Fitting a helical minibinder to a HEPN domain protein

A protein surface that mixes oily side chains with charged ones poses an awkward chemical problem. Covering the oily parts frees them from water, but covering a charge is costly unless it finds a partner. The site here, on a HEPN domain-containing protein from a Candidatus Bathyarchaeota archaeon, has just such a mixture, spread over helices and loops.

The target sequence: MHNFEAANLYCEGSETKFMREESRWWIEDAKRCLAKAERYLELGFYEDCVFNCQQALEKLFKGLSIVLLRKRPDKTHNLAKLYKALEKHVALNEELRDFLSLISPYYFITRYPDIAMGLPGEIITKSFAVECIAKTRRVFDCFQKFI

The starting minibinder, 94 residues long: MSEEFVKELEEMIDVVEDDAQTLQKRIEKSKDSKEKDKKEVESILEILKNLKKTVKTIPDKPEEAKILFRVAILLARIPFRIRRRRRRRRRRRR

Folding the sequences together gives this model.
């Protein structure tokens, strides 16, 4: 997990450079998570696919909070709340907004690996993972000019 | 270990609860609301309230925590299905 402590990042001049570098780390990490999700889908690891979709979006929005709002991202996994802060910059349609709420709790699946092993297959199906990847890509496309 | 895990599980349940509450407010403000949608959201919120109480009383029992996690994930899908159903109803009327 990638954590940044906001209080240690505020100082004149050097903070602007550090925040710019931090936003790049968040956004590049978001892209890596999406790539991992795609690879996990190909390999049939649908839980890991969906987890990485959630992580990709969380990291994208946290990086964009720095880029677009010039402020430290909230410490939350709630994608709908993270997006709400960005909505005036990029409008997502109702379907994609609903998707953010749907996928938000999936950050928990692999944080404690032993707990995830008991999930029913019908909860995390191939078709659900495919849908998650497709919608995650669409959200990335909507924010493309900032990344 | 168990204290951090309980906190993370509570946060996940809160995320699901926030979403269901948002949907509930939208349904209550809508003049085209169906009773089925209202009842389903009320049921989810009641179950989530009980889940949060159960999480706070869990001893260090990983298998029970897995059950609570599974229930929360299943509950998270219901608001999405309700929203999809409501969108389809709006489209058919046009």
């Amino acid at each position: 997990m990638h954590n940044f402590e906001a209080a240690n990042l505020y100082c004149e001049g050097s903070e602007t450079k550090f925040m710019r570098e931090e936003s790049r780390w968040w956004i590049e990490d978001a892209k890596r998570c999406l790539a991992k999700a795609e690879r996990y889908l190909e390999l049939g690891f649908y839980e890991d696919c969906v987890f990485n979709c959630q992580q990709a979006l969380e990291k994208l929005f946290k990086g964009l909070s720095i880029v677009l709002l010039r402020k430290r991202p909230d410490k939350t996994h709630n994608l709908a709340k993270l997006y709400k802060a960005l909505e005036k910059h990029v409008a997502l349609n109702e379907e994609l907004r609903d998707f953010l709420s749907l996928i938000s709790p999936y950050y928990f699946i692999t944080r404690y690996p032993d707990i995830a092993m008991g999930l029913p297959g019908e909860i995390i199906t191939k078709s659900f993972a495919v849908e998650c990847i497709a919608k995650t890509r669409r959200v990335f496309d909507c924010f493309q000019k900032f990344i | 270990m168990s204290e951090e895990f309980v906190k993370e599980l509570e946060e996940m349940i809160d995320v699901v609860e926030d979403d269901a509450q948002t949907l509930q407010k939208r349904i209550e403000k809508s003049k085209d609301s169906k009773e089925k949608d209202k009842k389903e959201v009320e049921s989810i919120l009641e179950i989530l309230k009980n889940l949060k109480k159960t999480v706070k009383t869990i001893p260090d029992k990983p298998e029970e925590a897995k059950i609570l996690f599974r229930v929360a994930i299943l509950l998270a899908r219901i608001p999405f299905r309700i929203r999809r159903r409501r969108r389809r109803r709006r489209r058919r009327r046009r």

The binder meets the target with its first and third helices. A script chooses edits to the binder, and each design is built on and compared with the best so far, the current lead. Every structure and binding effect here comes from computation, and none from measurement.

Q: Plainly put, does F5K help or harm binding?

A: Neither, really, in the prediction, so the current lead stays. Binder Phe5, in the first helix, lies against target Phe108, Tyr112 and Ile115. Lysine keeps only Tyr112, while binder Glu8 gains a hydrogen bond to that tyrosine, which may offset the lost packing.

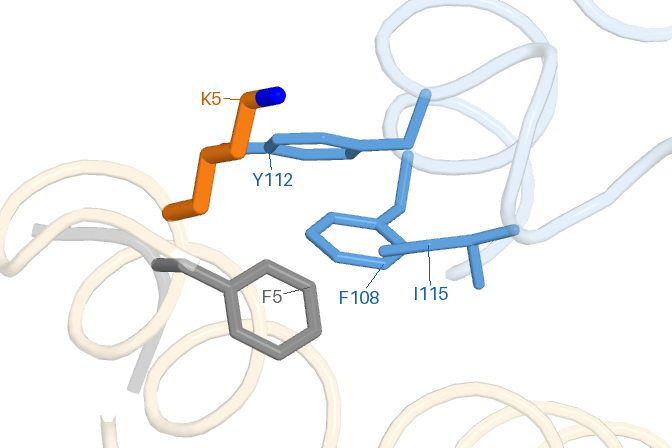
F5K beside target Phe108, Tyr112 and Ile115, with the old side chain gray, the new one orange and target residues blue. Throughout, dashed lines are the polar contacts of just the one model drawn; the text follows the consensus of the predictions, so the two can differ.

Q: Does L9A compromise binding relative to the current lead?

A: No, predicted binding matches it, and the edit is not kept. Binder Leu9, in the first helix, rests on target Phe108, which alanine hardly reaches. Either that contact matters little, or new hydrogen bonds from binder Glu11 to target Thr76 and the His77 backbone compensate.

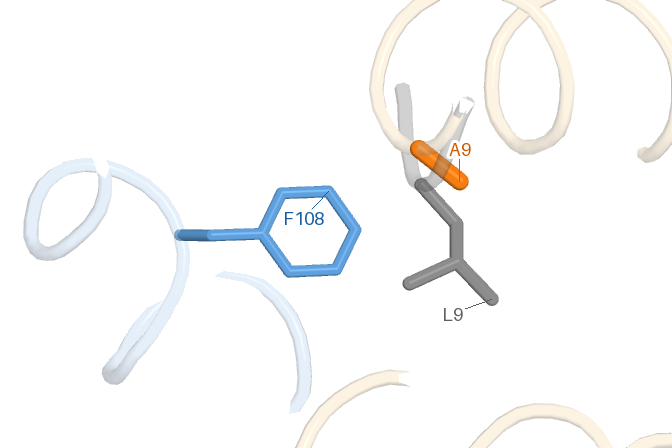
L9A with target Phe108.

Q: What happens to affinity when M12E is introduced?

A: Predicted affinity falls. Binder Met12 extends from the first helix onto target Pro105 and Phe108. With glutamate, the binder cannot be placed reliably, so its contacts are unknown. A likely reason is the cost of pulling a charge out of water onto a nonpolar patch.

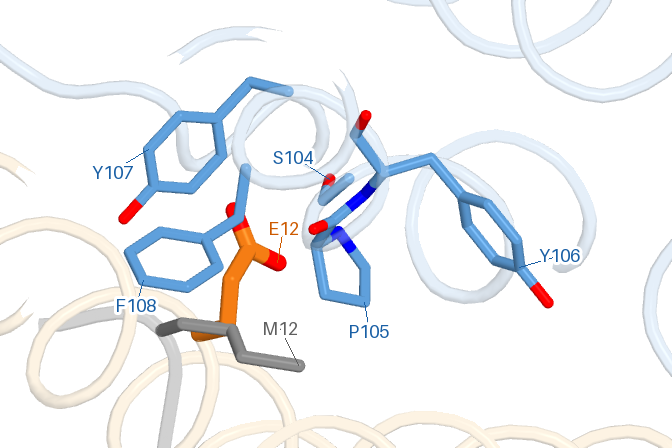
M12E laid onto the earlier design's pose, with target Pro105, Tyr106, Tyr107 and Phe108.

Q: Would you expect E8D to help this binder engage the target?

A: Yes, it is predicted to help greatly, and this design becomes the current lead. Binder Glu8, in the first helix, touches target Phe108, forms a salt bridge with Arg111 and makes a backbone hydrogen bond with Tyr107. Aspartate, one carbon shorter, sits against target Phe108 and Tyr112 and hydrogen-bonds to the latter.

The whole binder shifts too. Its Glu11 picks up target Thr76, His77 and Phe108, while its Phe5 and Leu9 leave Phe108. The shorter acid may permit a better seating of the helix, so the gain need not come from one bond.

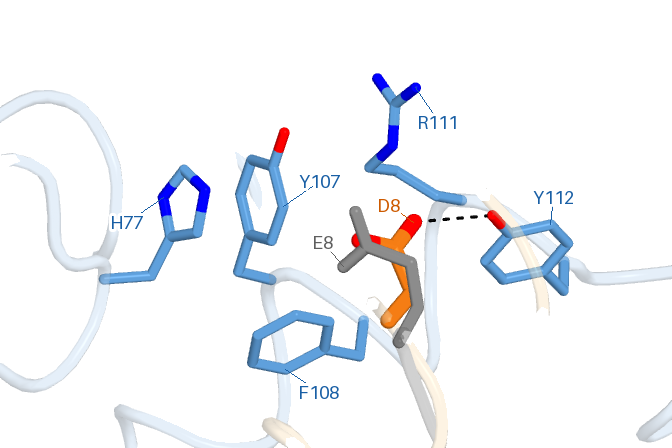
E8D among target His77, Tyr107, Phe108, Arg111 and Tyr112.

Q: Does M12R help or harm the binder's grip?

A: It harms predicted binding badly. Binder Met12 now nestles among target Pro105, Phe108 and Ile109, and arginine leaves no trustworthy arrangement of the complex. Since both charges fare poorly here, the patch probably wants a nonpolar partner.

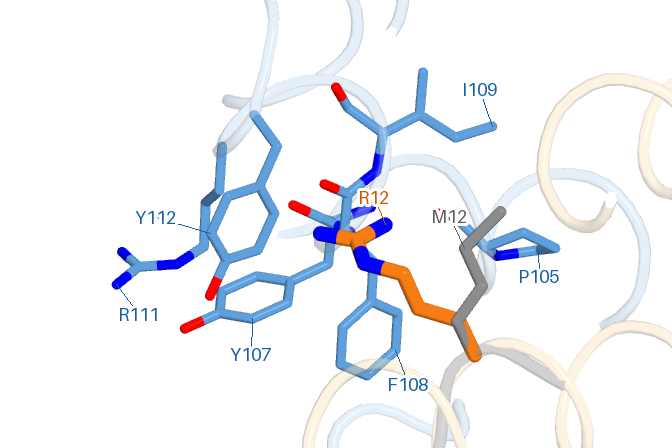
M12R laid onto the earlier design's pose, with target Pro105, Phe108, Ile109 and Arg111.

Q: Is binding compromised by R83M?

A: Yes, modelled binding weakens. Binder Arg83, in the third helix, only grazes target Asp98, whereas methionine settles against it. Elsewhere, binder Met12 and Val16 lose target Pro105. Closer contact with an acid may be a poor trade for a positive charge near it.

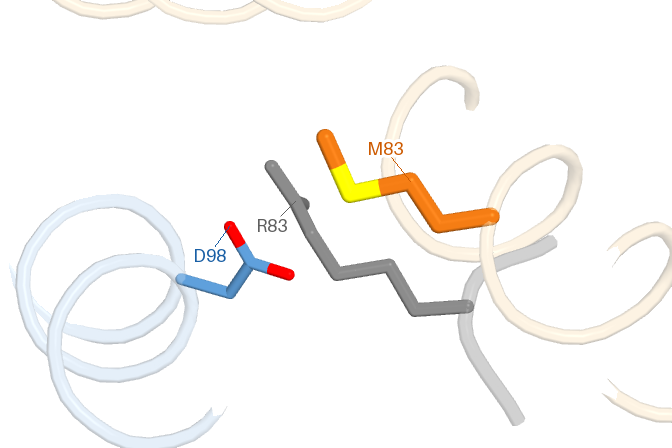
R83M with target Asp98.

Q: What does R83Q do to affinity for the target?

A: Computed affinity falls. Glutamine swaps the faint contact with target Asp98 for a hydrogen bond to Glu94, but binder Met12, Val15 and Val16 each lose some packing. A neutral polar group apparently cannot stand in for arginine here.

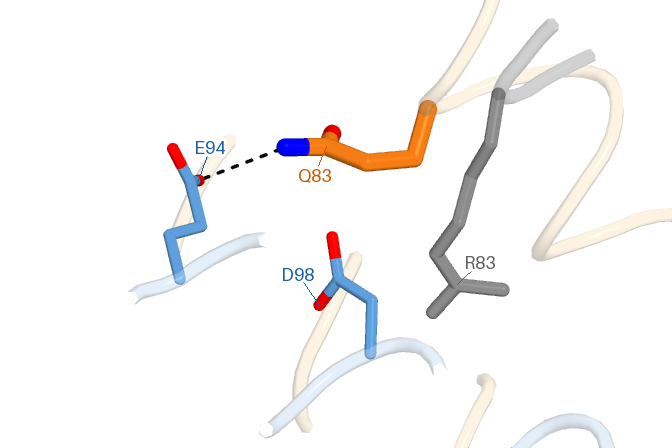
R83Q with target Glu94 and Asp98.

Q: Should L74N help the binder engage?

A: No, it is expected to hinder engagement severely. Binder Leu74, in the third helix, covers Leu119 and Pro120 in a target loop. Asparagine holds no lasting contact, and nearby binder Arg70 and Arg77 lose contacts too. Its polar amide seems ill suited to this greasy loop.

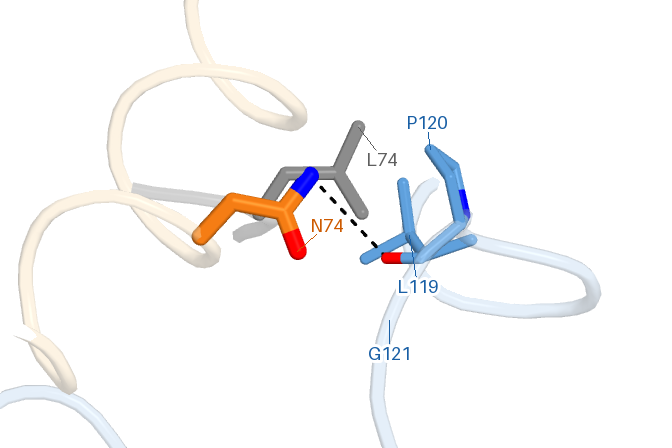
L74N near target Leu119, Pro120 and Gly121.

Q: In plain terms, does R83W help or harm binding?

A: It harms predicted binding. In place of arginine's light touch on target Asp98, tryptophan spreads over target Leu102, Phe128 and Glu131, while binder Met12 loses target Pro105. The added surface does not appear to repay the missing charge.

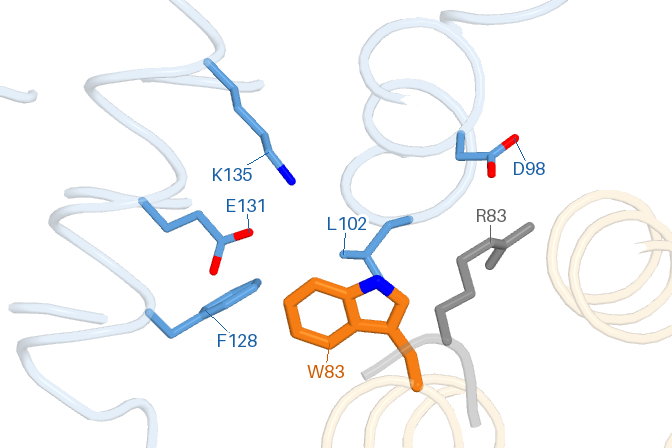
R83W among target Asp98, Leu102, Phe128, Glu131 and Lys135.

Q: Does V15K compromise binding relative to the current lead?

A: Yes, heavily, according to the prediction. Binder Val15, in the first helix, fits against target Asn78, Ser104, Pro105 and Phe108. With lysine, no dependable placement emerges. A space that suits a compact nonpolar group probably cannot take a long, charged one.

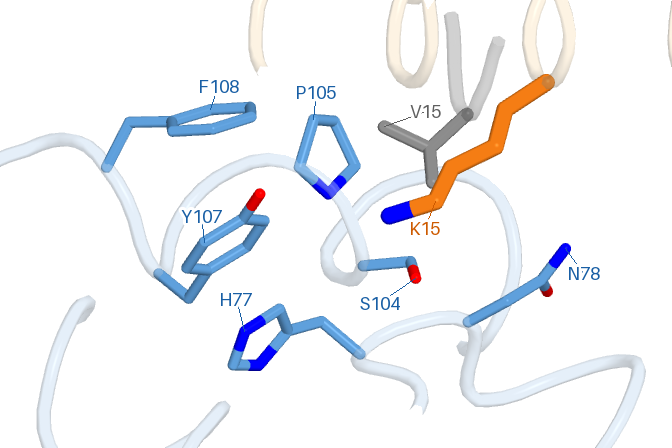
V15K laid onto the earlier design's pose, with target Asn78, Ser104, Pro105 and Phe108.

Q: What happens to affinity with A76N?

A: Predicted affinity holds steady, and the current lead is unchanged. Binder Ala76, in the third helix, skims target Pro105, Tyr106 and Ile109. Asparagine meets Pro105 more fully, but binder Val15 and Val16 give up contacts, so the effects may cancel.

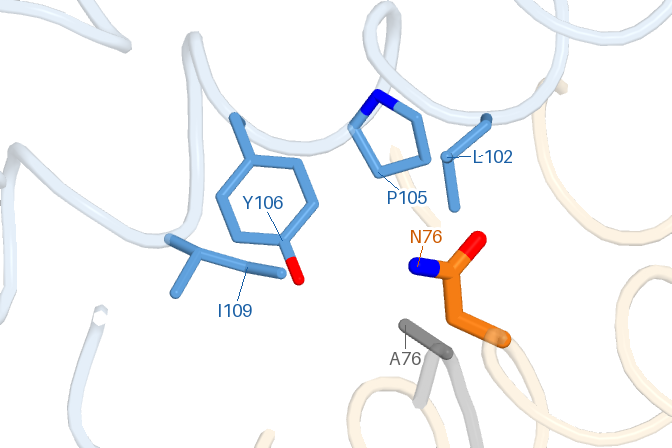
A76N with target Leu102, Pro105, Tyr106 and Ile109.

Q: Would you expect L74A to improve engagement?

A: No, it should hinder it, by the computed result. Where binder Leu74 covers target Leu119 and Pro120, alanine just brushes Leu119. Taken with L74N, this suggests that the position needs reach as well as nonpolar character.

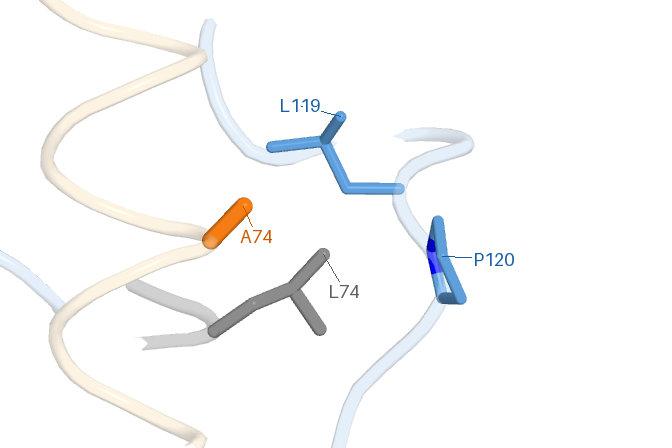
L74A with target Leu119 and Pro120.

Q: Does T22E help binding or harm it?

A: It helps predicted binding, and this design, which also carries E8D, becomes the current lead. Binder Thr22, in the first helix, scarcely meets target Asp98 and Ser101, and glutamate has no consistent partner at all. Elsewhere, binder Phe69, Ala76 and Arg87 gain packing against target Ile109, Pro105 and Glu94 respectively, while binder Glu11 and Met12 lose contacts. The benefit may be indirect, as the local contacts do not explain it.

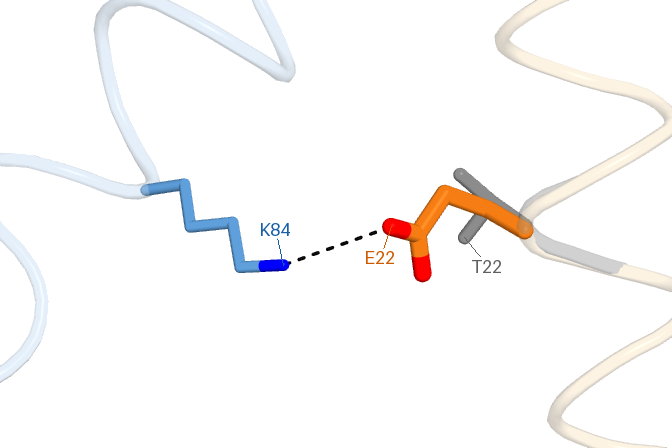
T22E near target Lys84, with the old binder laid onto the new pose.

Q: Compared with the current lead, does R83L compromise binding?

A: Yes, the predicted loss is large. Binder Arg83 now forms a salt bridge with target Asp98. Leucine still touches that acid but cannot pair with its charge. Every replacement tried here removes the positive charge and fares worse, making charge the likeliest common cause.

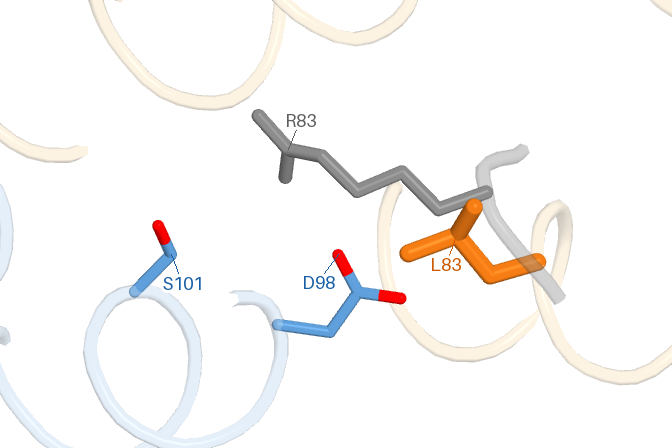
R83L with target Asp98 and Ser101.

Q: How does affinity respond when R84Q is introduced?

A: Modelled affinity stays about level, and the edit is not carried forward. Neither arginine nor glutamine at this third-helix position keeps hold of the target. Adjacent residues point about 100 degrees apart around a helix, which may be why binder Arg84 is dispensable while its neighbour is sensitive.

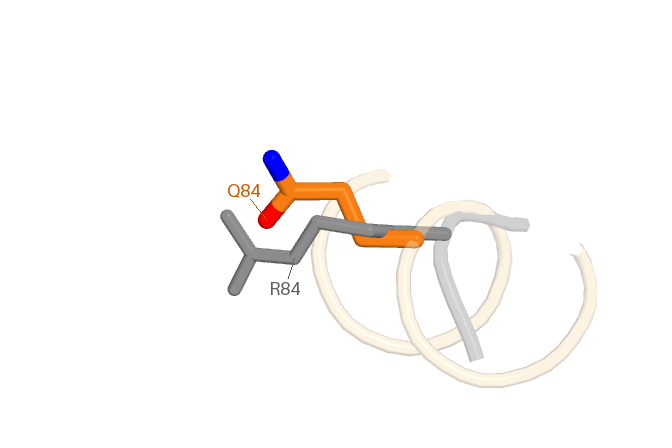
R84Q, with no target residue close enough to be drawn.

Q: Is R77Y likely to help the binder engage the target?

A: No, it is predicted to hinder engagement. Binder Arg77, in the third helix, hydrogen-bonds to target Tyr106. Tyrosine does too, adds a bond to target Glu122, and lies against both residues and Leu102. These richer contacts do not account for the decline, though losing a positive charge near Glu122 might contribute.

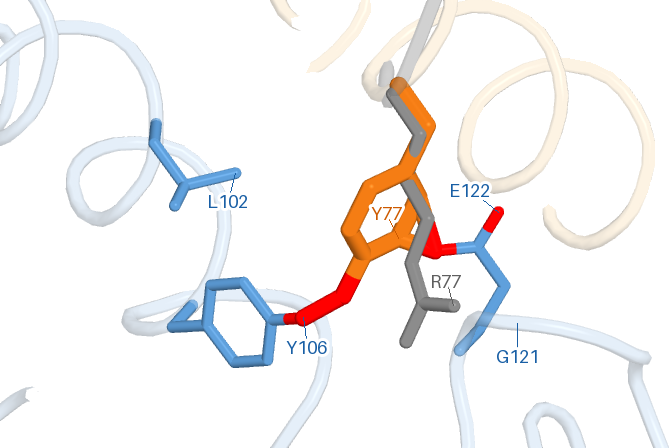
R77Y among target Leu102, Tyr106, Gly121 and Glu122.

Q: Simply put, does F5Y help or harm binding?

A: It does great harm in the prediction. Binder Phe5 leans on target Tyr112 and Ile115, and tyrosine retains only Tyr112. Yet F5K also loses Ile115, in the starting design, at no clear cost. Perhaps a hydroxyl on a rigid ring is harder to accommodate than a flexible lysine, or the shifted binder is less forgiving here.

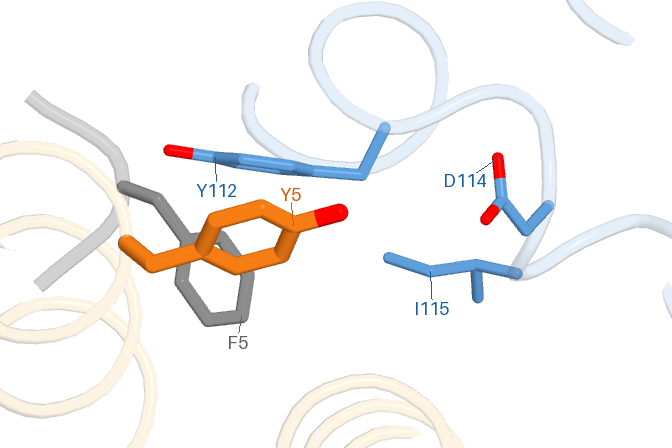
F5Y with target Tyr112, Asp114 and Ile115.

Q: Does D18L compromise binding?

A: Yes, predicted binding drops sharply. Binder Asp18, in the first helix, hydrogen-bonds to target Asn78 and forms a salt bridge with Lys81. Leucine can do neither and makes only glancing contact with Asn78, which probably explains the loss.

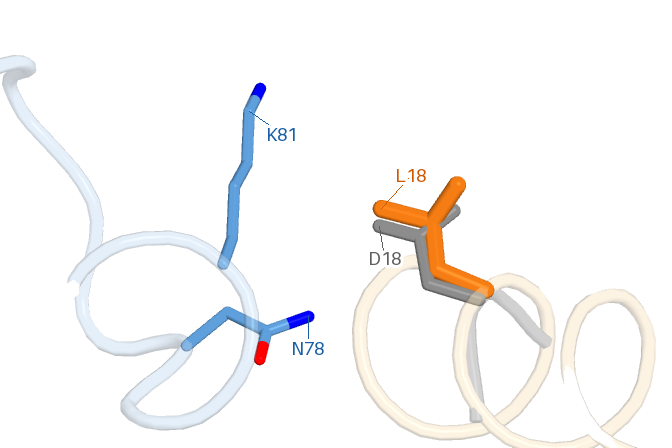
D18L with target Asn78 and Lys81.

The best design overall carries E8D and T22E. It is predicted to bind far better than the starting design, and its interface is modelled with confidence.

Its sequence: MSEEFVKDLEEMIDVVEDDAQELQKRIEKSKDSKEKDKKEVESILEILKNLKKTVKTIPDKPEEAKILFRVAILLARIPFRIRRRRRRRRRRRR

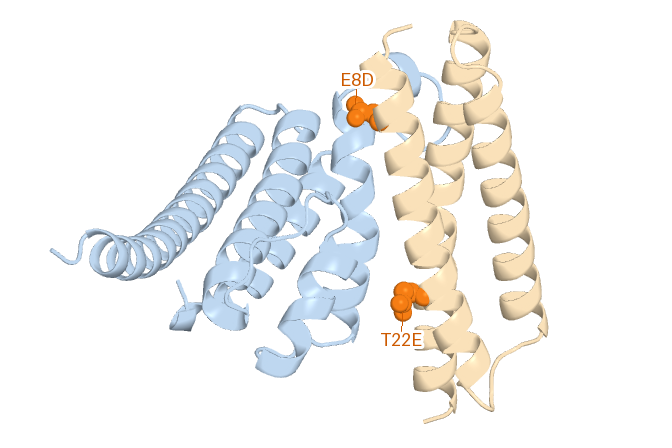
The whole final complex, with the target pale blue, the binder pale orange and the side chains changed by E8D and T22E as orange spheres.

For this target, the predictions favor a nonpolar centre flanked by matched charges. In the centre, binder Met12, Val15, Phe69 and Ile73 cover the surface formed by target Pro105, Phe108, Ile109, Ile115 and Leu119. Avoid charge at binder position 12 and a long, charged side chain at 15. Binder position 74 does better with leucine than with a small or polar residue, although it has no steady contact in the final model, and position 5 prefers phenylalanine to tyrosine.

Along the binder's first helix, the predictions favor well-placed acids. Its short Asp8 pairs with target Arg111 and Tyr112, and its Asp18 with target Asn78 and Lys81. Glutamate at binder position 22 is favored too, for less clear reasons. The third helix supplies the opposite charge, with binder Arg83, Arg87 and Arg90 facing target Asp98 and Glu94, and binder Arg77 bonding to target Tyr106. Avoid trading the binder's Asp18, Arg77 or Arg83 for neutral side chains: every such swap tried lowers predicted binding, even when the replacement touches more of the target.